Client: The target is an ESAT-6-like protein from Clostridium: MDFSVDPCKLREAEALYKESIDTLEDARIAINNSLKELREESWEGKTKDRFFDVVYLDWDKGLGEHIKKIEFLRCILSKVADKMETIESQGEAFGDRL

My starting antibody Fv is: VH: QVQLVQSGAEVKKPGSSVKVSCKASGGSTINLSISWVRQAPGQGLEWMGRINLSLNVVNYAQKFQGRVTITADKSTSTAYMELSSLRSEDTAVYYCARRDNDSPLLSGVLAYWGQGTLVTVSS VL: DIQMTQSPSSVSASVGDRVTITCRASQGITFYLAWYQQTPGKAPKLLIYAASSLQSGVPSRFSGSGSGTDFTLTISSLQPEDFATYYCQQNDRRPLTFGPGTKVDIK

Predicted starting complex, target first:
């Protein structure tokens, strides 16, 4: 597979993934804060216990794992951008010596 | 034009608290985040924490966890930083700062700064 | 936390000189590095973001380079208004951290 990749566009894409990760982490915290208040209310019963002990906990774990996958993709983009810039710099230096 | 206007200088005694305000105007309020940075006399810059005004989510530097409280009033685009149990080492200029929203490359970059608020802690 | 160091801590230079300031991060931060200028009694002013991108309104004599852990701010021809302290700052991860600063004195 052969395509032209602009390192500047890769840096912008990586930065977008990083900003998305930060936004998702803020949203996760915001949801946890709102649900903390609901959990402290005096309503009781199996519905409350199931929601907080099973449903919400599974959702929160799942979101955390998705954030980790996005972090991994960001790391890959960062390494690709670094390699493209290094190749470009080395090509210029080698050409100058010839 | 983006402006961050802070409350005025304060003189405080050890053990008391101070609350500094920062009003943001003239820029996009979508994903508005305000950071707090302090600078002791003759010293460098130290990031204290930030608040996402849209989501009301706060992050603190570990050094300040437990003593600093950052809050906001979204309707007035104003952030507040309160530092408790003041010591003489807390004498510093306190800045609020925010990003420019034009590019994801500016996330975490402090493009706009308030004028600073001198807090003096003395007996 | 990522520690930032700067070198030199201060420099004296003449108008027209080329000034180079270096910044090192304790861990890789790719290109998430900003440079600020601070004149006495004033708030910091953003010069460079993303290691090498010039902020709007900043004179072209300022330039930034580097990636990973080693970064450089260059002033190609020092002007009298460039008397200030210069700080690097990483924005790769929280907490945001600043270098200790480099003071540029003009003779």
């Amino acid at each position: 597979m052969d395509f032209s990749v602009d390192p500047c566009k890769l840096r912008e894409a990586e930065a977008l993934y990083k900003e998305s990760i930060d936004t998702l982490e803020d949203a996760r915290i915001a949801i946890n804060n709102s649900l903390k208040e609901l959990r402290e209310e005096s309503w009781e019963g199996k519905t409350k216990d199931r929601f907080f002990d099973v449903v919400y906990l599974d959702w929160d774990k799942g979101l955390g794992e998705h954030i980790k996958k996005i972090e991994f993709l960001r790391c890959i983009l960062s390494k690709v951008a670094d390699k493209m810039e290094t190749i470009e710099s080395q090509g210029e230096a080698f050409g100058d010596r010839l | 034009q983006v402006q961050l206007v802070q409350s005025g200088a304060e003189v405080k005694k050890p053990g008391s608290s101070v609350k500094v305000s920062c009003k943001a105007s003239g820029g996009s309020t979508i994903n508005l985040s305000i950071s707090w940075v302090r600078q002791a006399p003759g010293q460098g810059l130290e990031w204290m924490g930030r608040i996402n005004l849209s989501l009301n989510v706060v992050n603190y530097a570990q050094k300040f966890q437990g003593r600093v409280t950052i809050t906001a009033d979204k309707s007035t685009s104003t952030a507040y930083m309160e530092l408790s149990s003041l010591r003489s080492e807390d004498t510093a200029v306190y800045y609020c700062a925010r990003r420019d929203n034009d590019s994801p490359l500016l996330s975490g970059v402090l493009a706009y700064w308030g004028q600073g608020t001198l807090v003096t802690v003395s007996s | 936390d990522i520690q930032m160091t700067q070198s030199p801590s201060s420099v004296s230079a003449s108008v027209g000189d080329r000034v180079t300031i270096t910044c090192r991060a304790s861990q890789g931060i790719t290109f998430y590095l900003a440079w600020y200028q601070q004149t006495p009694g004033k708030a910091p002013k953003l010069l460079i973001y993303a290691a090498s991108s010039l902020q709007s309104g900043v004179p072209s004599r300022f330039s930034g380079s580097g990636s990973g852990t080693d970064f450089t701010l260059t002033i190609s021809s020092l002007q009298p208004e460039d008397f200030a302290t210069y700080y690097c700052q990483q924005n790769d991860r929280r907490p945001l951290t600043f270098g200790p600063g480099t003071k540029v004195d003009i003779k």

Consultant: Every structure and change in binding here is a computed prediction, not a measurement.

Client: Numbering each chain sequentially, light Y32 hydrogen-bonds to target E14 and lies against A15 and K18, while light D92 forms a salt bridge with R74. Gain, loss or no change from Y to R at position 32 with D to E at position 92?

Consultant: Essentially no predicted change, so the starting design stays the baseline. R32 pairs with E14 but sits near positive K18 and R74, so attraction and repulsion may cancel. E92 keeps the salt bridge.

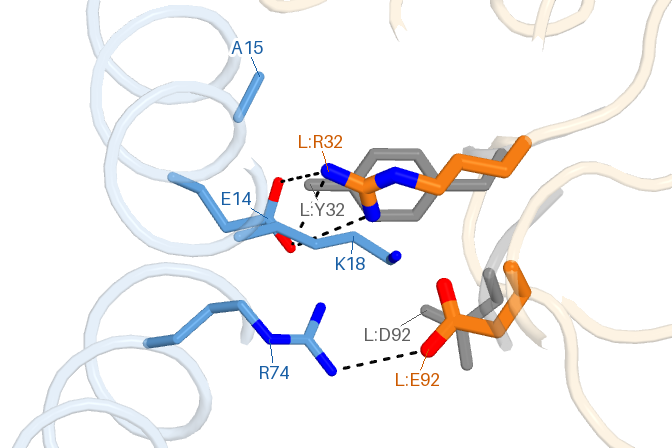
Light Y to R at position 32 and D to E at position 92 near target E14, K18 and R74, with old side chains gray, new ones orange and target residues blue. Only one of the repeated predictions is pictured each time, with dashes for its possible hydrogen bonds; the discussion ignores those that don't recur across predictions.

Client: Light T30 grazes target E14 and S78, and light N91 makes a backbone hydrogen bond with K18. Is the variant with T to S at position 30 and N to W at position 91 predicted to bind more strongly?

Consultant: Yes, and it becomes the baseline. S30 hydrogen-bonds to E14 and S78, and W91 adds packing against K18. Heavy S107 also settles against E19, and light Y32 bonds to R74. The smaller serine may place its hydroxyl better, but either mutation could be responsible.

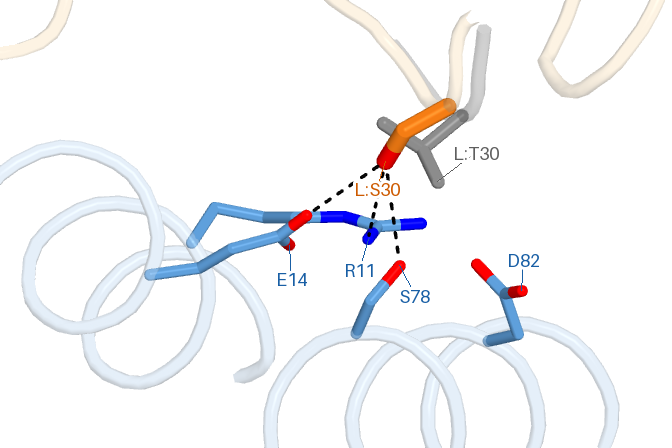
Light T to S at position 30, near target E14 and S78.

Client: Heavy N52 hydrogen-bonds to target D26, and light Y32 contacts E14, K18 and R74. Tell me what N to Y at position 52 with Y to I at position 32 does to affinity.

Consultant: Lowers it sharply, by prediction, with no reliable binding geometry. Tyrosine may crowd D26, or isoleucine may poorly replace a flat ring.

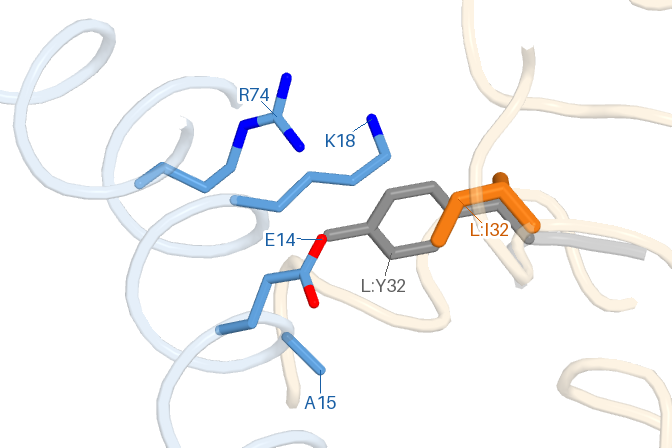
Light Y to I at position 32, overlaid on the baseline pose near target E14, K18 and R74.

Client: Heavy L55 rests on target D26, and heavy S107 on E19. Gain, loss or no change from L to I at position 55 with S to T at position 107?

Consultant: A large predicted loss, with no trustworthy placement on the target. Both new side chains branch close to the backbone, which might be awkward here.

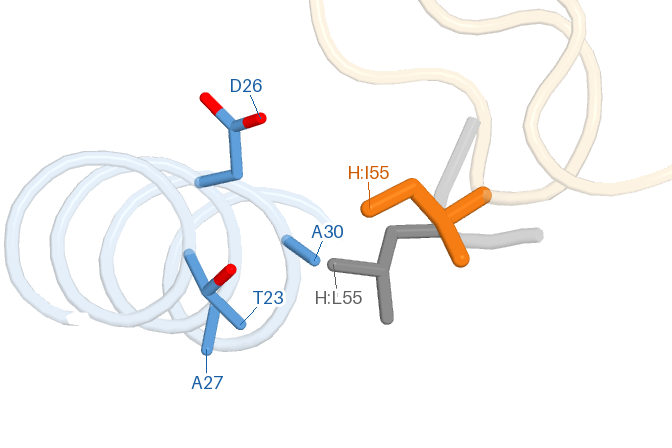
Heavy L to I at position 55, near target T23, D26 and A30.

Client: Heavy N31 brushes target E19 and T23, and light W91 lies against K18. Is the variant with N to Y at position 31 and W to E at position 91 predicted to bind more strongly?

Consultant: No, more weakly. Y31 finds no steady partner, E91 keeps only the backbone bond, and light Y32 loses its hydrogen bonds. Glutamate forms no salt bridge with K18, whose carbon stem may prefer a ring beside it.

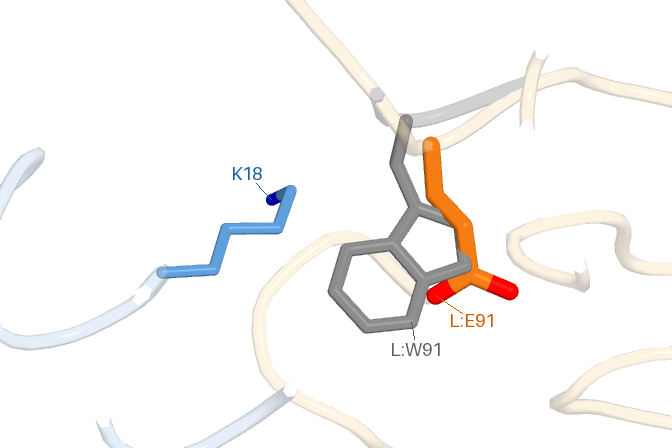
Light W to E at position 91, beside target K18.

Client: Heavy L55 touches target D26, and heavy V57 covers D26, I29 and A30. Tell me what L to I at position 55 with V to K at position 57 does to affinity.

Consultant: Lowers it greatly in the model, leaving the pose uncertain. Lysine's charge probably suits nonpolar I29 and A30 poorly, though I55 is also suspect.

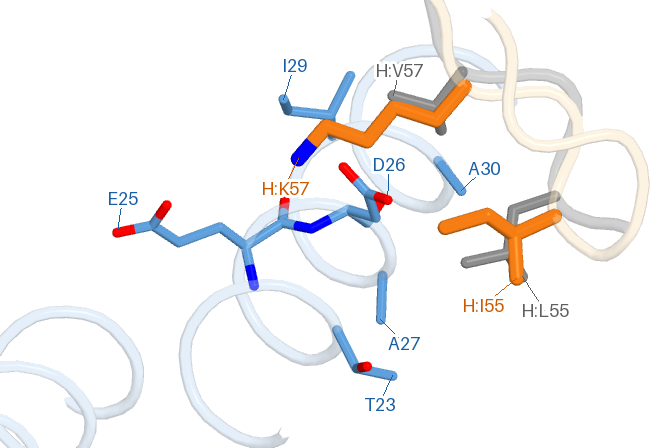
Heavy L to I at position 55 and V to K at position 57, overlaid on the baseline pose near target D26, I29 and A30.

Client: Light F31 lies against target R11 and E14. Gain, loss or no change from F to K at position 31, with L to I at position 55 of the heavy chain, beside D26?

Consultant: A large predicted loss. K31 puts positive charge beside R11, I55 hardly reaches D26, and heavy N52 and R99 let go of D26 and E19. Repulsion and poorer packing probably outweigh a regained salt bridge between light D92 and R74.

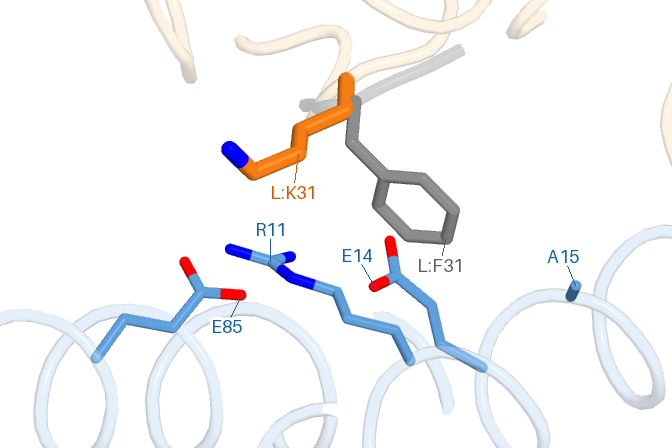
Light F to K at position 31, near target R11 and E14.

Client: Heavy S107 touches target E19, and light S30 bonds to E14 and S78. Is the variant with S to D at position 107 and S to Q at position 30 predicted to bind more strongly?

Consultant: No, far more weakly, with no dependable pose. Aspartate could repel E19, and glutamine may be too long for serine's niche.

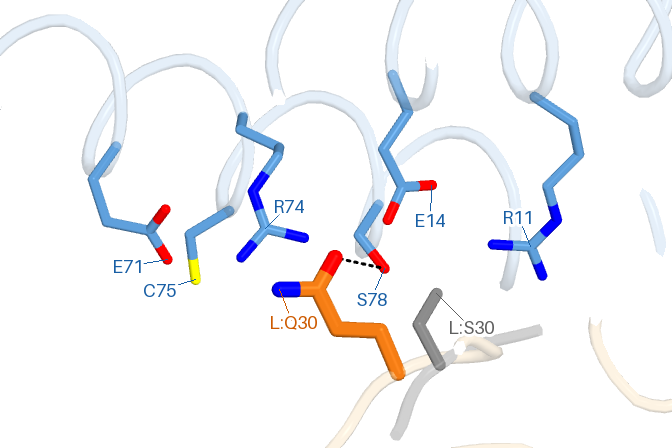
Light S to Q at position 30, near target E14 and S78.

Client: Light S30 has those same bonds, and light D92 has a backbone bond with target K18. Tell me what S to L at position 30 with D to L at position 92 does to affinity.

Consultant: Lowers it, as predicted by the model. L92 keeps the backbone bond, but L30 has no hydroxyl and only skims E14, R74 and S78. That probably costs more than a new salt bridge from light R93 to E71 returns.

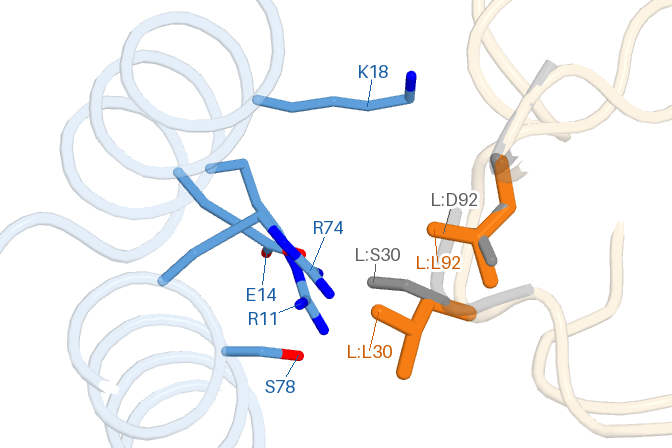
Light S to L at position 30 and D to L at position 92, near target E14, K18 and S78.

Client: Light Y32 contacts target E14, K18 and R74, and light R94 forms a salt bridge with D26. Gain, loss or no change from Y to R at position 32 with R to S at position 94?

Consultant: A large predicted loss, without a credible pose. R32 is tolerated in the earlier variant, so I suspect removal of the salt bridge, though the baseline differs.

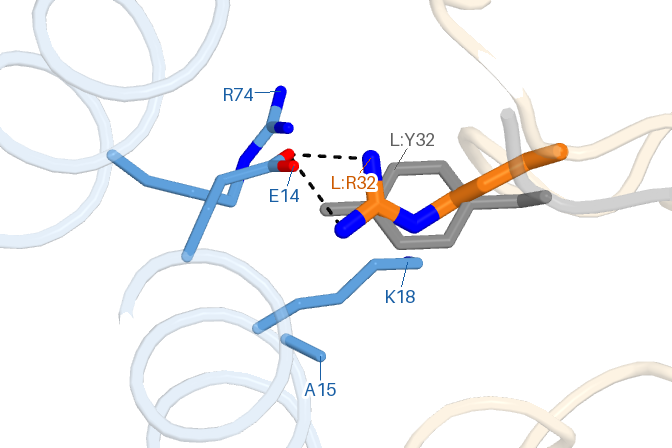
Light Y to R at position 32, near target E14, K18 and R74.

Client: Heavy S107 sits against target E19, and light R93 just reaches K18. Is the variant with S to D at position 107 and R to I at position 93 predicted to bind more strongly?

Consultant: No, much more weakly, and its placement is unresolved. Both variants with D107 fare badly, consistent with repulsion from E19, but neither isolates it.

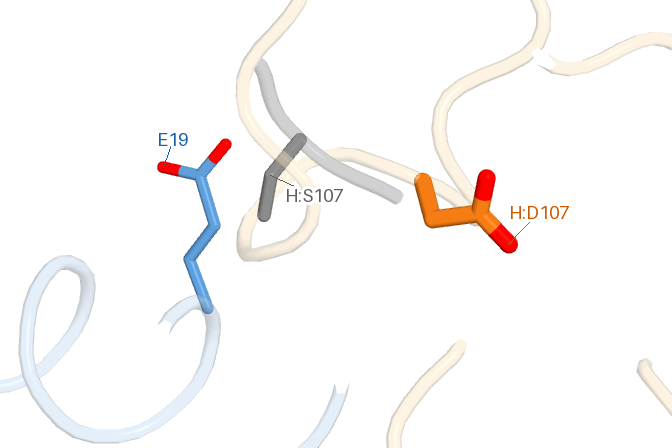
Heavy S to D at position 107, overlaid on the baseline pose beside target E19.

Client: Heavy L55 packs only against target D26, and light D92 holds K18 through the backbone. Tell me what L to F at position 55 with D to Y at position 92 does to affinity.

Consultant: It is predicted to raise it, making this the baseline. F55 spreads across T23, D26, A27 and A30, where small alanines plausibly leave room for a ring. Y92 adds a hydrogen bond to R74, and heavy N31 gains one to T23. Both mutations may contribute.

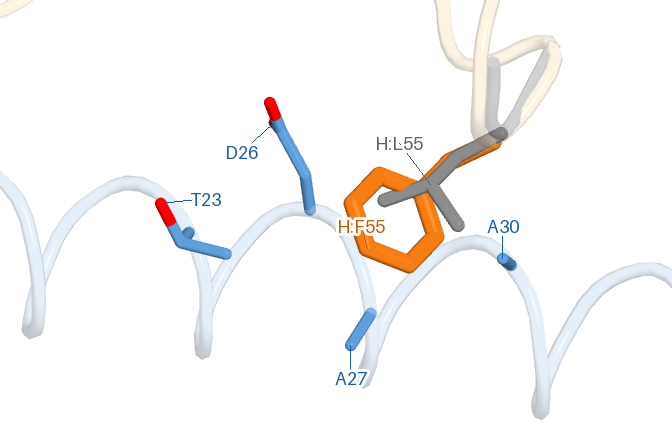
Heavy L to F at position 55, near target T23, D26, A27 and A30.

Client: Heavy F55 now covers that patch, and light F31 meets target R11 and E14. Gain, loss or no change from F to Y at position 55 with F to P at position 31?

Consultant: A predicted loss. Y55 loses touch with D26, P31 with E14, and light S30 no longer bonds to E14 or S78. Proline may distort that loop.

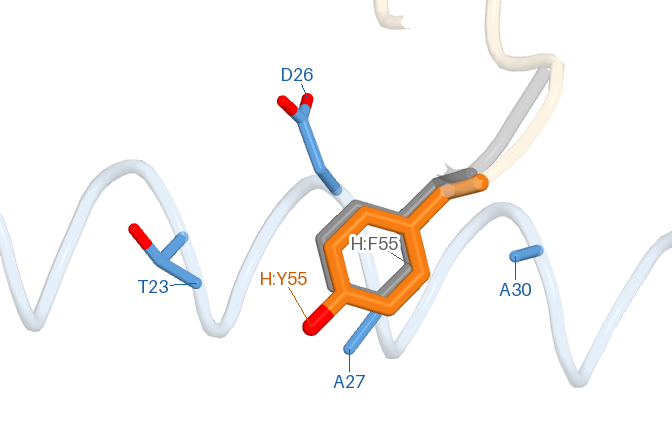
Heavy F to Y at position 55, near target T23, D26, A27 and A30.

Client: Light Y32 hydrogen-bonds to target E14 and R74, and light Y92 to R74. Is the variant with Y to F at both positions 32 and 92 predicted to bind more strongly?

Consultant: Yes, and it becomes the baseline. F32 lies against E14, A15 and K18, F92 against R74, and light S30 gains a bond to R11. The rings seem to matter more than the hydroxyls, perhaps because burying polar groups costs their contact with water.

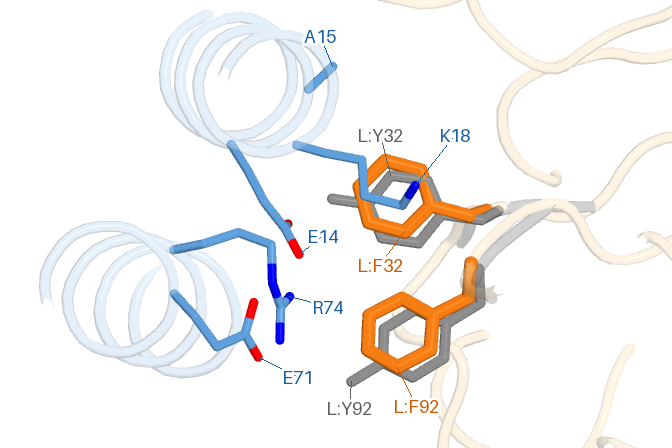
Light Y to F at positions 32 and 92, near target E14, A15, K18 and R74.

Client: Light S30 bonds to target R11, E14 and S78, and light F92 leans on R74. Tell me what S to T at position 30 with F to D at position 92 does to affinity.

Consultant: Lowers it sharply, by prediction. Restoring these starting residues removes serine's bonds, the packing against R74 and light R93's salt bridge with E71. D92 forms no salt bridge here, so its charge apparently offers little compensation.

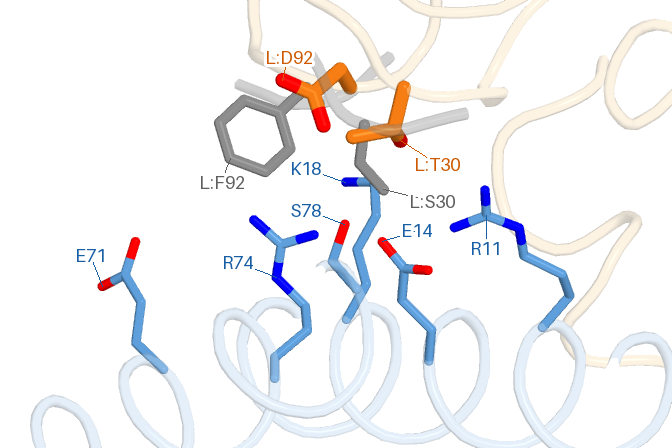
Light S to T at position 30 and F to D at position 92, near target E14, R74 and S78.

Client: Light F31 and F32 together cover target R11, E14, A15 and K18. Gain, loss or no change from F to L at position 31 with F to V at position 32?

Consultant: A large predicted loss, with no convincing pose. Smaller nonpolar side chains probably cannot cover the same surface.

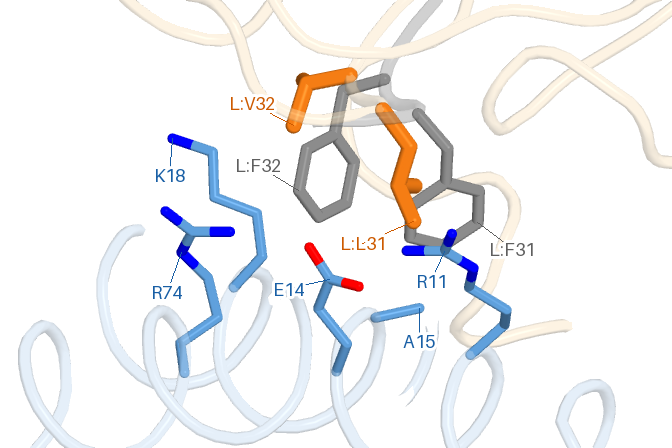
Light F to L at position 31 and F to V at position 32, near target R11, E14, A15 and K18.

Client: Which design is best overall?

Consultant: The one carrying heavy F55 and light S30, F32, W91 and F92. It is predicted to bind far better than the start, with moderate confidence in its interface: VH: QVQLVQSGAEVKKPGSSVKVSCKASGGSTINLSISWVRQAPGQGLEWMGRINLSFNVVNYAQKFQGRVTITADKSTSTAYMELSSLRSEDTAVYYCARRDNDSPLLSGVLAYWGQGTLVTVSS VL: DIQMTQSPSSVSASVGDRVTITCRASQGISFFLAWYQQTPGKAPKLLIYAASSLQSGVPSRFSGSGSGTDFTLTISSLQPEDFATYYCQQWFRRPLTFGPGTKVDIK

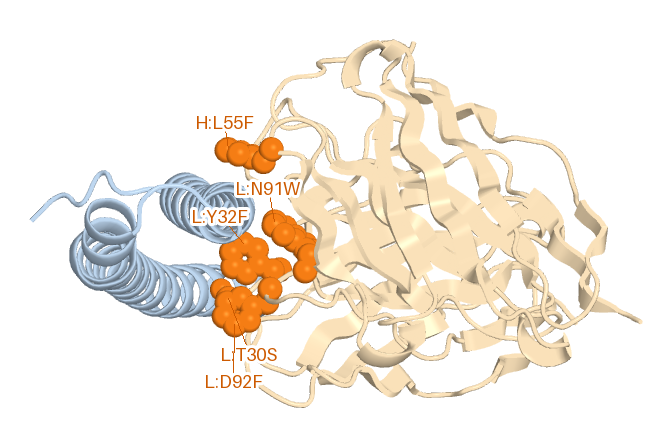
The final complex, with target pale blue, binder pale orange and mutated side chains as orange spheres.

Client: What does this target want from a binder?

Consultant: The predictions favor aromatic rings against its helices, even beside charged residues: heavy F55 over T23, A27 and A30, light F31 and F32 across R11 to K18, and light W91 and F92 by K18 and R74. Light position 30 suits a small serine bonding to R11, E14 and S78.

The favored design also keeps heavy R50, heavy N52 and light R94 on target D26, heavy R99 on E19, and light R93 on E71. Nonpolar heavy V57, P104 and L105 supply further packing.

The predictions discourage isoleucine at heavy 55, acid at heavy 107, lysine at heavy 57 or light 31, larger residues at light 30, and losing the rings. Mutations always come in pairs here, so each individual preference remains an inference.